# Lecture notes: designing a minibinder for an aminoglycoside phosphotransferase domain

## The two chains

The target is an aminoglycoside phosphotransferase domain-containing protein from Pseudonocardiaceae, and the binder is a 91-residue minibinder.

Target sequence: MRAALSTLLDGIPCSATPELRTSTDLPESWWQELRTSLTALAATERTHLRQADLTRRLAVFFGDRPGDTTIGQWSAAHTDLHWANLLRSDTTPHCVLLDWEGWGRAPAGYDAACLYAHSLLAPATAAQVATALGAQLHARDGLLAQLYVTTRLLMRVDQGDYPDMVIPLHRNAERALDLLAVTRR

Starting binder sequence: RIRFRRPSDEPLDVTDVDADVKFLGDGQVEVTLFFRNGNEIEGILDVPDPDRGLTDDDLLDLKLEVLAEAGIDLPGRPLEFKVTVDDDDDR

Backbone model:
Amino acid sequence: MRAALSTLLDGIPCSATPELRTSTDLPESWWQELRTSLTALAATERTHLRQADLTRRLAVFFGDRPGDTTIGQWSAAHTDLHWANLLRSDTTPHCVLLDWEGWGRAPAGYDAACLYAHSLLAPATAAQVATALGAQLHARDGLLAQLYVTTRLLMRVDQGDYPDMVIPLHRNAERALDLLAVTRR
Amino acid sequence: RIRFRRPSDEPLDVTDVDADVKFLGDGQVEVTLFFRNGNEIEGILDVPDPDRGLTDDDLLDLKLEVLAEAGIDLPGRPLEFKVTVDDDDDR
């Protein structure tokens, strides 16, 4: 795509598609810059996702299996984090995030959930995401965010996006549901 | 906030419902649902944030909100969502 963005910034997108289809190795400095960028977002009243919308969406897709869907911690997030929105460079270690149109308050771990879901076809890199962003990704709010993000991608599959991701997405949803059931005890 | 413009006594089929969204200003939208039997349900809803545009996920969530506020049971499995979005620049 996104030649206009490439001509404005140094670097190339990590992937031509939002989902990563071939594993890639990124240096630790790139992951550190990603974490820094995500944690540096200012507090905001701008809303990306409302509690009622998350709860309703999850009930439609999963019934009562998620249990209590009330989010405990909300924070500013990019909200559209995927591999076509992330730049890398062969000459610098910089990680650059593009396409901030949706930024706003979302469940803690929402950005991690987005990037992890977009990595499901590339297991080695998905493992790197889980290492770099896993603290929030695997907390209860992050598991609920993973379910919501899964619904986002499933709705785009009928439109021709995310080829080959239906089975991985359902598998990821089942994993998140199982983990939520364990954390409820 | 929900108005039934053409209520029906017949049960509504929620598995194939088209939606139309019209901006009203002040962070509000008018969402009209079109059912296969020709019935329509119209709601006036708040957008998530008046300072940003609507995403495709916002549009789906608005459709679900209209159904829920109209008292229509949402199925316990994913709906087949056919969202028609006009490329209007209204926010």
């Amino acid at each position: 795509m996104r030649a206009a963005l490439s001509t404005l910034l140094d670097g190339i997108p990590c992937s031509a598609t939002p989902e990563l289809r071939t594993s890639t190795d990124l240096p630790e400095s790139w992951w550190q810059e990603l974490r820094t960028s995500l944690t540096a977002l200012a507090a905001t009243e701008r809303t990306h996702l409302r509690q009622a919308d998350l709860t309703r969406r999850l009930a439609v897709f999963f019934g009562d299996r998620p249990g209590d869907t009330t989010i405990g911690q909300w924070s500013a997030a990019h909200t559209d984090l995927h591999w076509a929105n992330l730049l890398r460079s062969d000459t610098t270690p910089h990680c650059v995030l593009l396409d901030w149109e949706g930024w706003g308050r979302a469940p803690a771990g929402y950005d991690a959930a987005c990037l992890y879901a977009h990595s499901l076809l590339a297991p080695a890199t998905a493992a790197q995401v889980a290492t770099a962003l896993g603290a929030q990704l695997h907390a209860r709010d992050g598991l609920l965010a993973q379910l919501y993000v899964t619904t986002r991608l499933l709705m785009r599959v009928d439109q021709g996006d995310y080829p080959d991701m239906v089975i991985p997405l359902h598998r990821n949803a089942e994993r998140a549901l199982d983990l939520l059931a364990v954390t409820r005890r | 906030r929900i108005r039934f413009r053409r209520p029906s006594d017949e049960p509504l089929d929620v598995t194939d419902v088209d939606a139309d969204v019209k901006f009203l200003g002040d962070g509000q939208v008018e969402v009209t649902l079109f059912f296969r039997n020709g019935n329509e349900i119209e709601g006036i809803l708040d957008v998530p944030d008046p300072d940003r545009g609507l995403t495709d996920d916002d549009l789906l969530d608005l459709k679900l909100e209209v159904l829920a506020e109209a008292g229509i049971d949402l199925p316990g499995r994913p709906l087949e969502f056919k969202v028609t979005v006009d490329d209007d620049d209204d926010r």

Every statement about structure or binding in these notes comes from computational prediction, and none has been measured.

## The site

The site on the target combines two kinds of surface. One is rich in positive charge: Arg46 and Arg50 in a loop, and Arg56, Arg57 and Arg152 in helices. The other is mostly apolar: Ala59, Val60, Phe61 and Met155. Asp53 adds a negative charge beside the arginines.

The starting binder meets this site with three segments. In the loop from residue 47 to 52, the side chains of binder Asp49 and Arg52 hydrogen-bond to the target backbone around Thr47. In helix 1, binder Asp57, Asp61 and Glu65 form salt bridges with target arginines, while Leu60 and Leu64 pack between them. In the loop from residue 74 to 79, Leu74, Pro78 and Leu79 lie near Val60 and Phe61.

Each mutant below is compared with the parent, meaning the best design so far.

## P75T

This mutation replaces a proline with threonine in the binder's 74–79 loop. It is predicted to improve binding, and the mutant becomes the new parent. Pro75 only grazes target Val60; Thr75 makes light contact with Ala59, Val60 and Gly63. Next to it, binder Gly76 gains a backbone-to-backbone hydrogen bond with Val60. Two packing contacts disappear, Arg52 on His48 and Leu74 on Arg56. The new backbone bond may outweigh them.

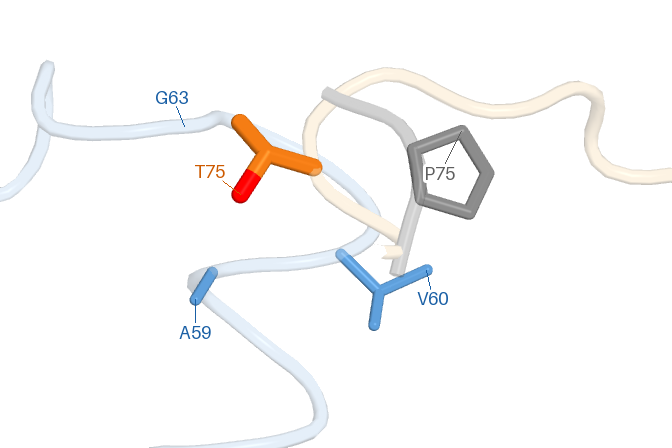
Close-up of P75T, with the old side chain in gray, the new one in orange and target residues Ala59, Val60 and Gly63 in blue. Here and below, any dashes link polar atoms that lie close in one sampled model; the text follows the consensus of the predictions, so the two can differ.

## D49N/D51E/L79Q/F81Q

Two mutations fall in the 47–52 loop, one in the 74–79 loop and one in strand 5. Together they are predicted to impair binding severely, so the parent stays. The model no longer places this mutant dependably on the target. In the parent, Asp49 packs on Arg46 and Thr47 and its side chain bonds to the Thr47 backbone, Asp51 lies near Arg46, Leu79 packs on Phe61, and Phe81 lies near Met155. One plausible cause is that L79Q and F81Q put polar side chains against apolar target residues, but the four mutations are not separated.

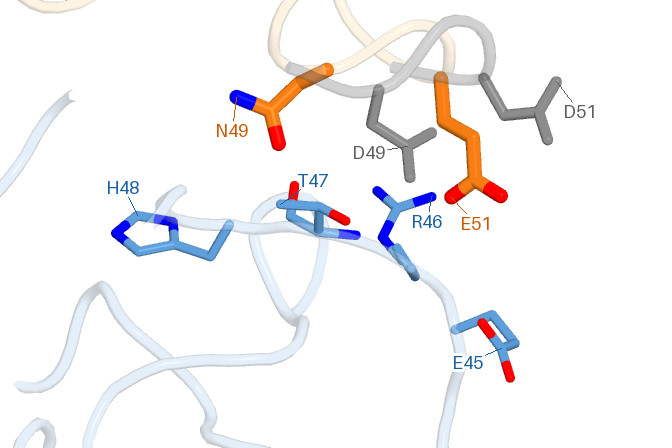
Close-up of D49N and D51E, with the mutant laid onto the earlier design's pose and target residues Glu45, Arg46, Thr47 and His48 shown.

## D20K/F23Y/L79V/E80N

Here two mutations sit in strand 2, one in the 74–79 loop and one in strand 5. The predicted effect is neutral, and the parent is kept. Positions 20, 23 and 80 have no steady target contact before or after. Leu79 packs on Phe61, whereas the smaller Val79 only brushes Val60. Meanwhile binder Phe81 picks up packing on Phe61 and Asp158, which may compensate for what position 79 gives up.

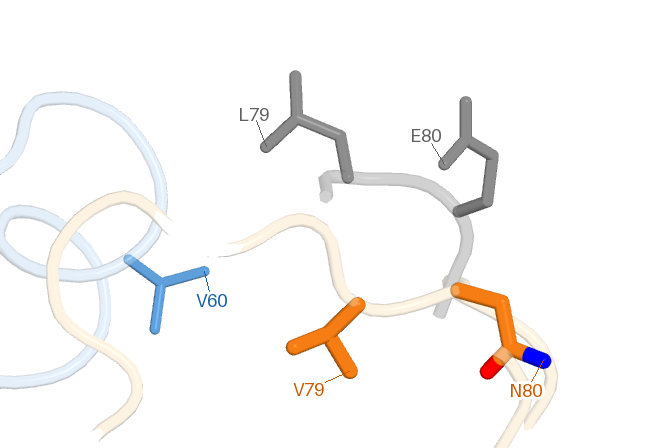
Close-up of L79V and E80N, with the old binder laid onto the new pose and target residue Val60 shown.

## E80K

This single mutation reverses a charge in strand 5. It is predicted to be neutral, and the parent does not change. Neither Glu80 nor Lys80 holds a steady contact with the target, so the side chain's charge probably has little to act on here.

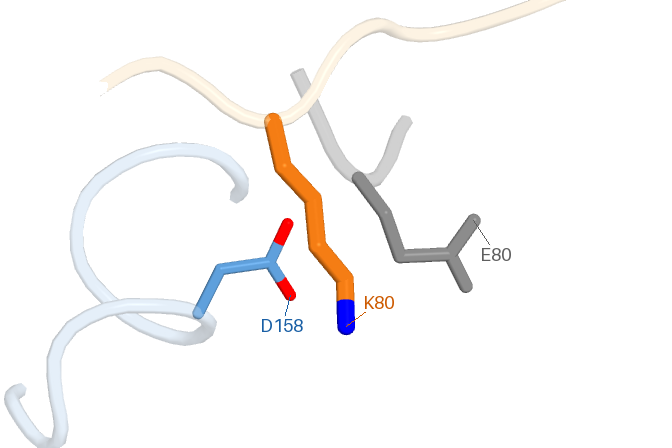
Close-up of E80K, with target residue Asp158 shown.

## V47Q/L60Y/L79P

The three mutations lie in the 47–52 loop, helix 1 and the 74–79 loop. The result is a predicted gain, and all three are carried forward in a new parent. Leu60 packs on target Arg57 and Met155; Tyr60 keeps both and adds Phe61, a contact that suits an aromatic ring. Elsewhere the picture is mixed. Position 47 loses its backbone hydrogen bond to Arg50, and Pro79 touches Val60 only lightly where Leu79 packed on Phe61, yet neighboring Pro78 now packs on Val60. The larger contact at position 60 may drive the gain, though the mutations are not tested apart.

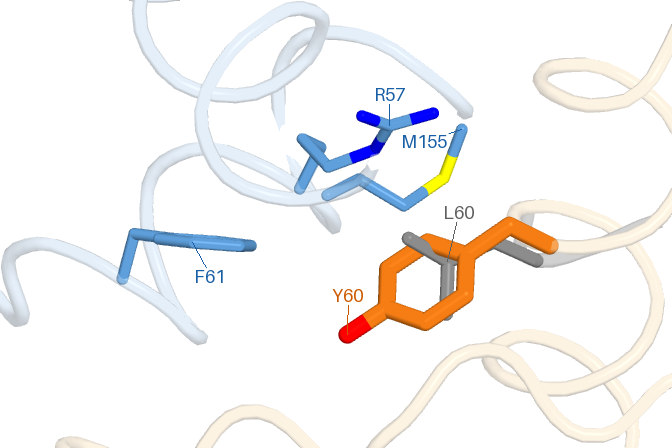
Close-up of L60Y, with target residues Arg57, Phe61 and Met155 shown.

## T75R

Position 75 changes again, this time from threonine to arginine. The mutation is predicted to be strongly deleterious, and the parent stands. Thr75 rests lightly against Ala59, Val60 and Gly63; with Arg75 the model finds no reliable placement for the binder. A long, charged side chain probably fits poorly against such small, uncharged neighbors, where both proline and threonine are accommodated.

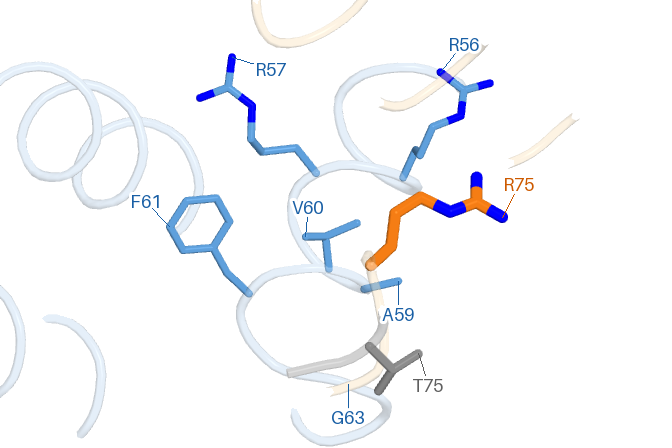
Close-up of T75R, with the mutant laid onto the earlier design's pose and target residues Arg56, Arg57, Ala59, Val60, Phe61 and Gly63 shown.

## G76F

This mutation puts a large aromatic side chain in place of glycine in the same loop. A large predicted loss follows, and the parent is retained. Gly76 pairs with Val60 backbone to backbone, and that contact vanishes along with any trustworthy bound pose. The likely problem is bulk: glycine has no side chain to keep the two backbones apart, and phenylalanine has a big one.

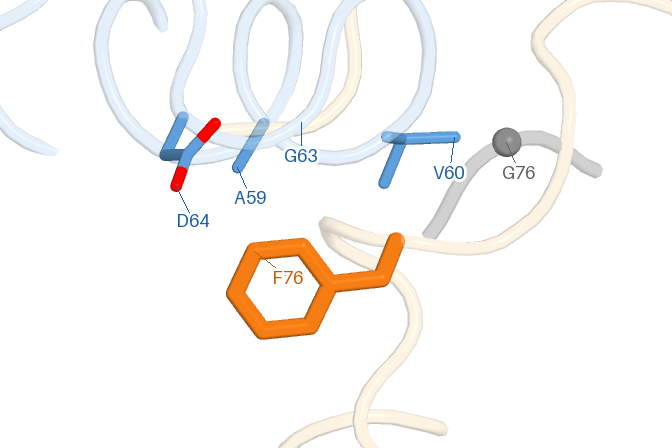
Close-up of G76F, with the mutant laid onto the earlier design's pose and target residues Ala59, Val60, Gly63 and Asp64 shown.

## F81R

In strand 5, phenylalanine becomes arginine. The predicted effect is strongly negative, so the mutation is dropped. Phe81 packs on target Met155 and Gln159 in the parent, and the mutant has no well-defined position at the site. Exchanging an apolar ring for a positive charge beside Met155 is a reasonable explanation.

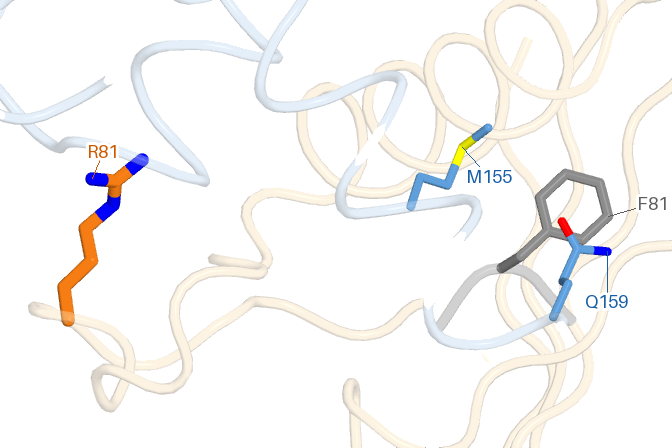
Close-up of F81R, with the mutant laid onto the earlier design's pose and target residues Met155 and Gln159 shown.

## P7V/K63N/A68D/L74V

These mutations are spread over an early loop, helix 1 (two of them) and the 74–79 loop. Together they are predicted to be beneficial, and the mutant becomes the parent with all four in place. Ala68 only grazes target Arg56, while Asp68 packs on it and forms a salt bridge. Val74 keeps just a light touch on Val60, less than Leu74 had, and positions 7 and 63 have no steady contact in either design. The new pairing of opposite charges at position 68 is the likeliest source of the gain, but no mutant isolates it.

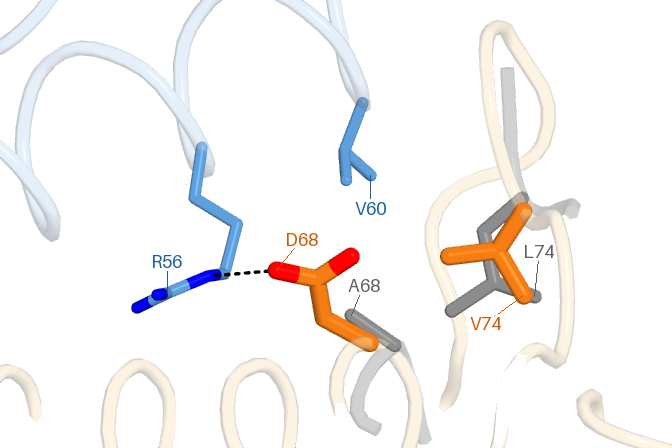
Close-up of A68D and L74V, with target residues Arg56 and Val60 shown.

## R52N/E65F/P79I

One mutation falls in the 47–52 loop, one in helix 1 and one in the 74–79 loop. The combination is predicted to impair binding severely, leaving the parent in place. In the parent, Arg52 packs on Arg46 and its side chain bonds to the backbone of Thr47 and His48. Glu65 packs on Arg56 and forms a salt bridge with Arg50, despite lying near the like-charged Asp53. Pro79 barely meets Val60. E65F removes the negative charge facing Arg50, which may contribute, but the blame cannot be divided.

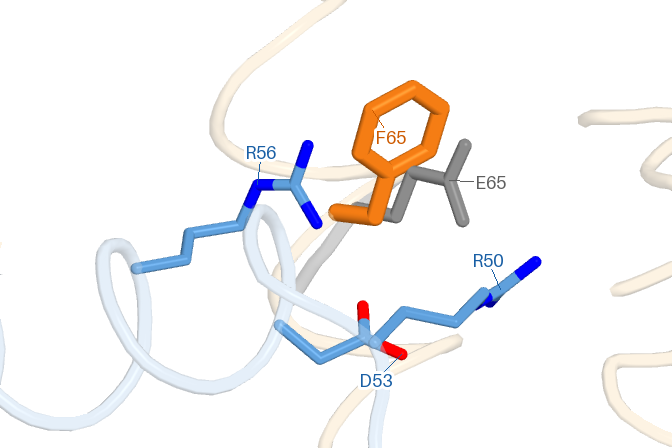
Close-up of E65F, with the mutant laid onto the earlier design's pose and target residues Arg50, Asp53 and Arg56 shown.

## P48S/G76F/R77L/P78L

Three of these mutations crowd into the 74–79 loop, and the fourth is in the 47–52 loop. A large predicted loss results, and the parent is unchanged. Pro48 packs on Arg50, Gly76 and Arg77 make backbone-to-backbone hydrogen bonds with the target at Ala59 and Val60, and Pro78 packs on Val60 and Phe61. G76F is strongly deleterious by itself, so its bulk could account for this result. What the other three add remains unknown.

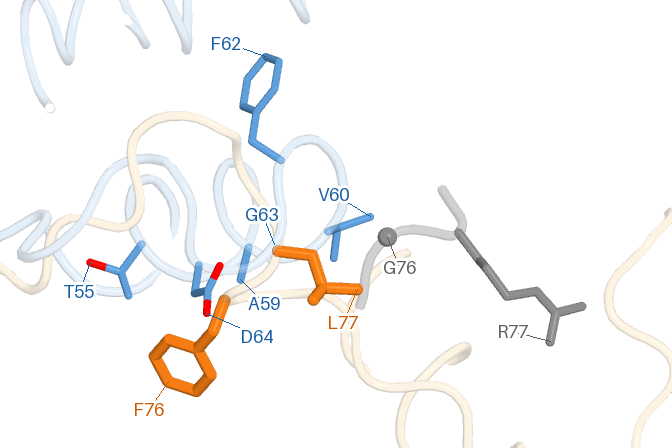
Close-up of R77L and G76F, with the mutant laid onto the earlier design's pose and target residues Thr55, Ala59, Val60, Phe62, Gly63 and Asp64 shown.

## D49T/D51V/R52A/Y60P

Three neighboring loop residues change here, along with one in helix 1. The mutant is predicted to bind far worse than the parent, which is kept. The parent's Asp49 and Arg52 side chains both hydrogen-bond to the target backbone, at Thr47 and at Thr47 and His48 respectively; Ala52 cannot do this through its side chain. Asp51 matters less by contact, only grazing Arg46. Tyr60 packs on Arg57, Phe61 and Met155. Proline also tends to disrupt helices, so Y60P is a natural suspect, though not an isolated one.

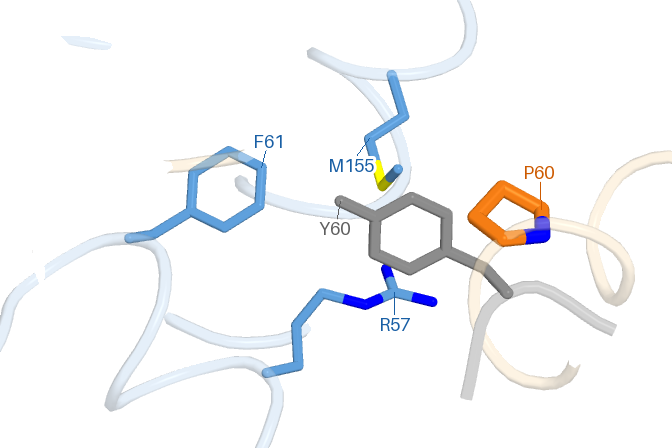
Close-up of Y60P, with target residues Arg57, Phe61 and Met155 shown.

## Y60F

This mutation removes only the hydroxyl group from Tyr60 in helix 1. It is predicted to be neutral, and tyrosine stays in the parent. Phe60 packs on the same three target residues, Arg57, Phe61 and Met155. The ring, rather than the hydroxyl, therefore seems to do most of the work.

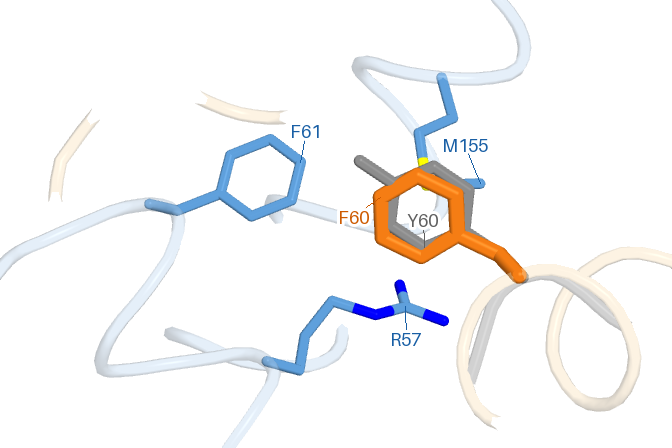
Close-up of Y60F, with target residues Arg57, Phe61 and Met155 shown.

## P48A/D57N/L64A

One loop residue and two helix 1 residues change together. The predicted effect is strongly negative, and none of the three is kept. Asp57 forms salt bridges with target Arg57 and Arg152 as well as a backbone hydrogen bond to Arg57. Leu64 packs on Arg56 and Val60, and Pro48 on Arg50. D57N takes away the charge that the two arginines pair with, a likely contributor alongside the packing lost to two alanines.

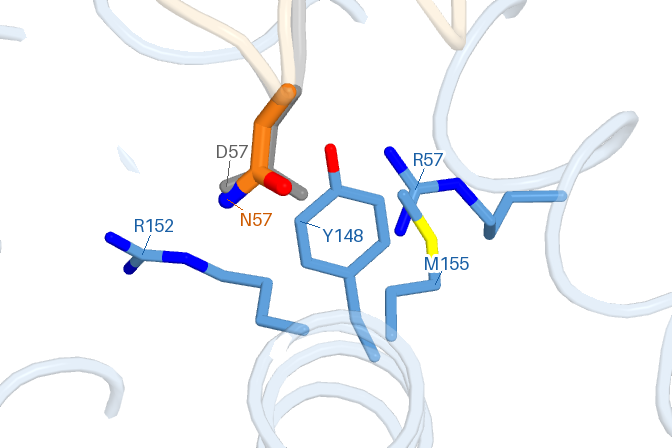
Close-up of D57N, with the mutant laid onto the earlier design's pose and target residues Arg57, Tyr148, Arg152 and Met155 shown.

## L62Q

A leucine in helix 1 becomes glutamine. Predicted binding is essentially unchanged, so the parent remains. Leu62 just grazes target Arg50, and Gln62 has no steady contact at all. So little is lost that a neutral result is unsurprising.

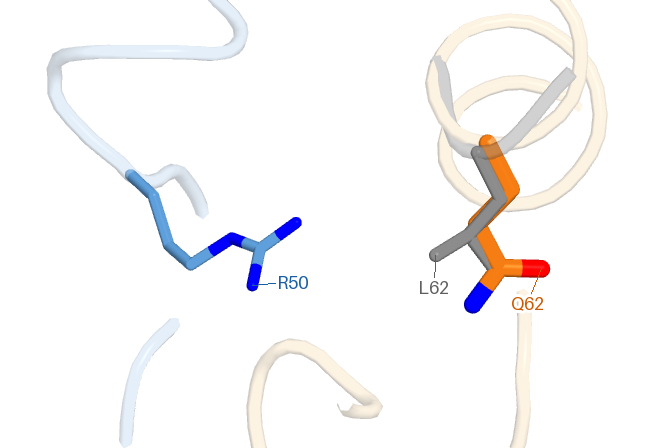
Close-up of L62Q, with target residue Arg50 shown.

## D57S/D61N/L64K/P78A

Three helix 1 residues and one in the 74–79 loop are replaced. The set is predicted to be highly deleterious, and the parent holds. Asp57 and Asp61 both form salt bridges with target Arg57, Asp57 also reaches Arg152, and Asp61 hydrogen-bonds to Tyr148. Leu64 and Pro78 supply packing around Val60. The mutations erase two negative charges and add a positive one near Arg56, a poor match for an arginine-rich surface, although their separate costs are unresolved.

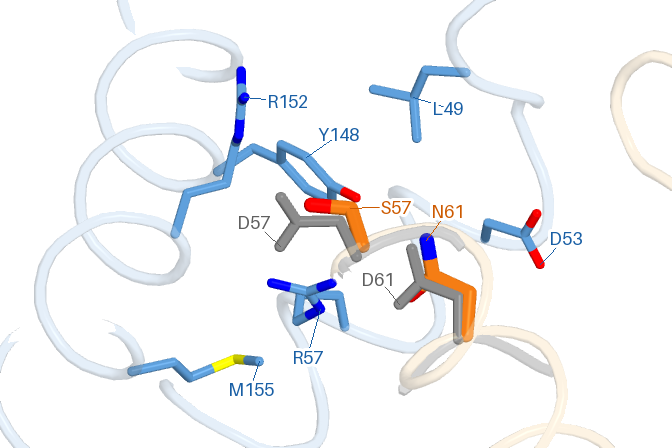
Close-up of D57S and D61N, with the mutant laid onto the earlier design's pose and target residues Leu49, Asp53, Arg57, Tyr148, Arg152 and Met155 shown.

## V7P/R52D/Y60L/T75P

The mutations touch the early loop, the 47–52 loop, helix 1 and the 74–79 loop. A severe predicted loss follows, and the parent is kept. Pro7, Leu60 and Pro75 are all residues of the starting design, where the model still places the binder on the site. Suspicion therefore falls on R52D, which reverses the charge of a side chain that bonds to the backbone of Thr47 and His48. The combination could still matter, since R52D is never tested alone.

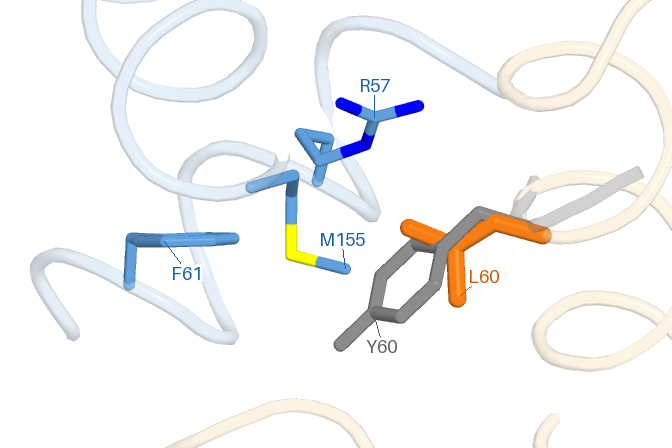
Close-up of Y60L, with target residues Arg57, Phe61 and Met155 shown.

## The overall best design

The best design is the parent that emerged from P7V/K63N/A68D/L74V. It also carries P75T and V47Q/L60Y/L79P, and its predicted binding is far better than that of the starting design.

Final binder sequence: RIRFRRVSDEPLDVTDVDADVKFLGDGQVEVTLFFRNGNEIEGILDQPDPDRGLTDDDLYDLNLEVLDEAGIDVTGRPPEFKVTVDDDDDR

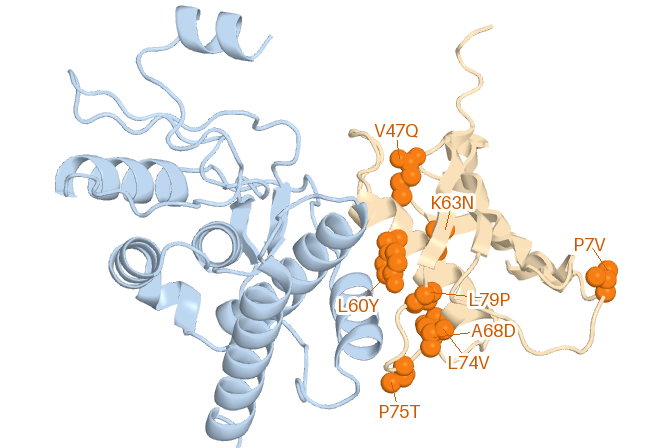
The whole final complex, with the target in pale blue, the binder in pale orange and the side chains that differ from the start as orange spheres.

## What this target wants from a binder

The predictions favor an acidic helix facing the target's arginines. Binder Asp57, Asp61, Glu65 and Asp68 all form salt bridges there, and every mutant that neutralizes one of the first three loses heavily, though always in company with other mutations. Asp68 arrives with a gain, also in company.

Between those acids, the helix needs packing. Position 60 favors a broad apolar surface: tyrosine and phenylalanine are equivalent, and leucine serves in the starting design. Leu64 probably matters too, but it is only ever replaced alongside other residues.

In the 47–52 loop, Asp49 and Arg52 are best left alone, since their side chains hold the target backbone around Thr47. This advice rests on combined mutants only.

The 74–79 loop calls for compact residues. The clearest single-mutation warnings are against arginine at position 75 and phenylalanine at position 76. Position 79 is more forgiving, accepting leucine, valine or proline. In strand 5, position 81 favors phenylalanine, and arginine there is strongly disfavored.

Positions with little contact, such as 62 and 80, tolerate changes in polarity or charge, which leaves them free for other design goals.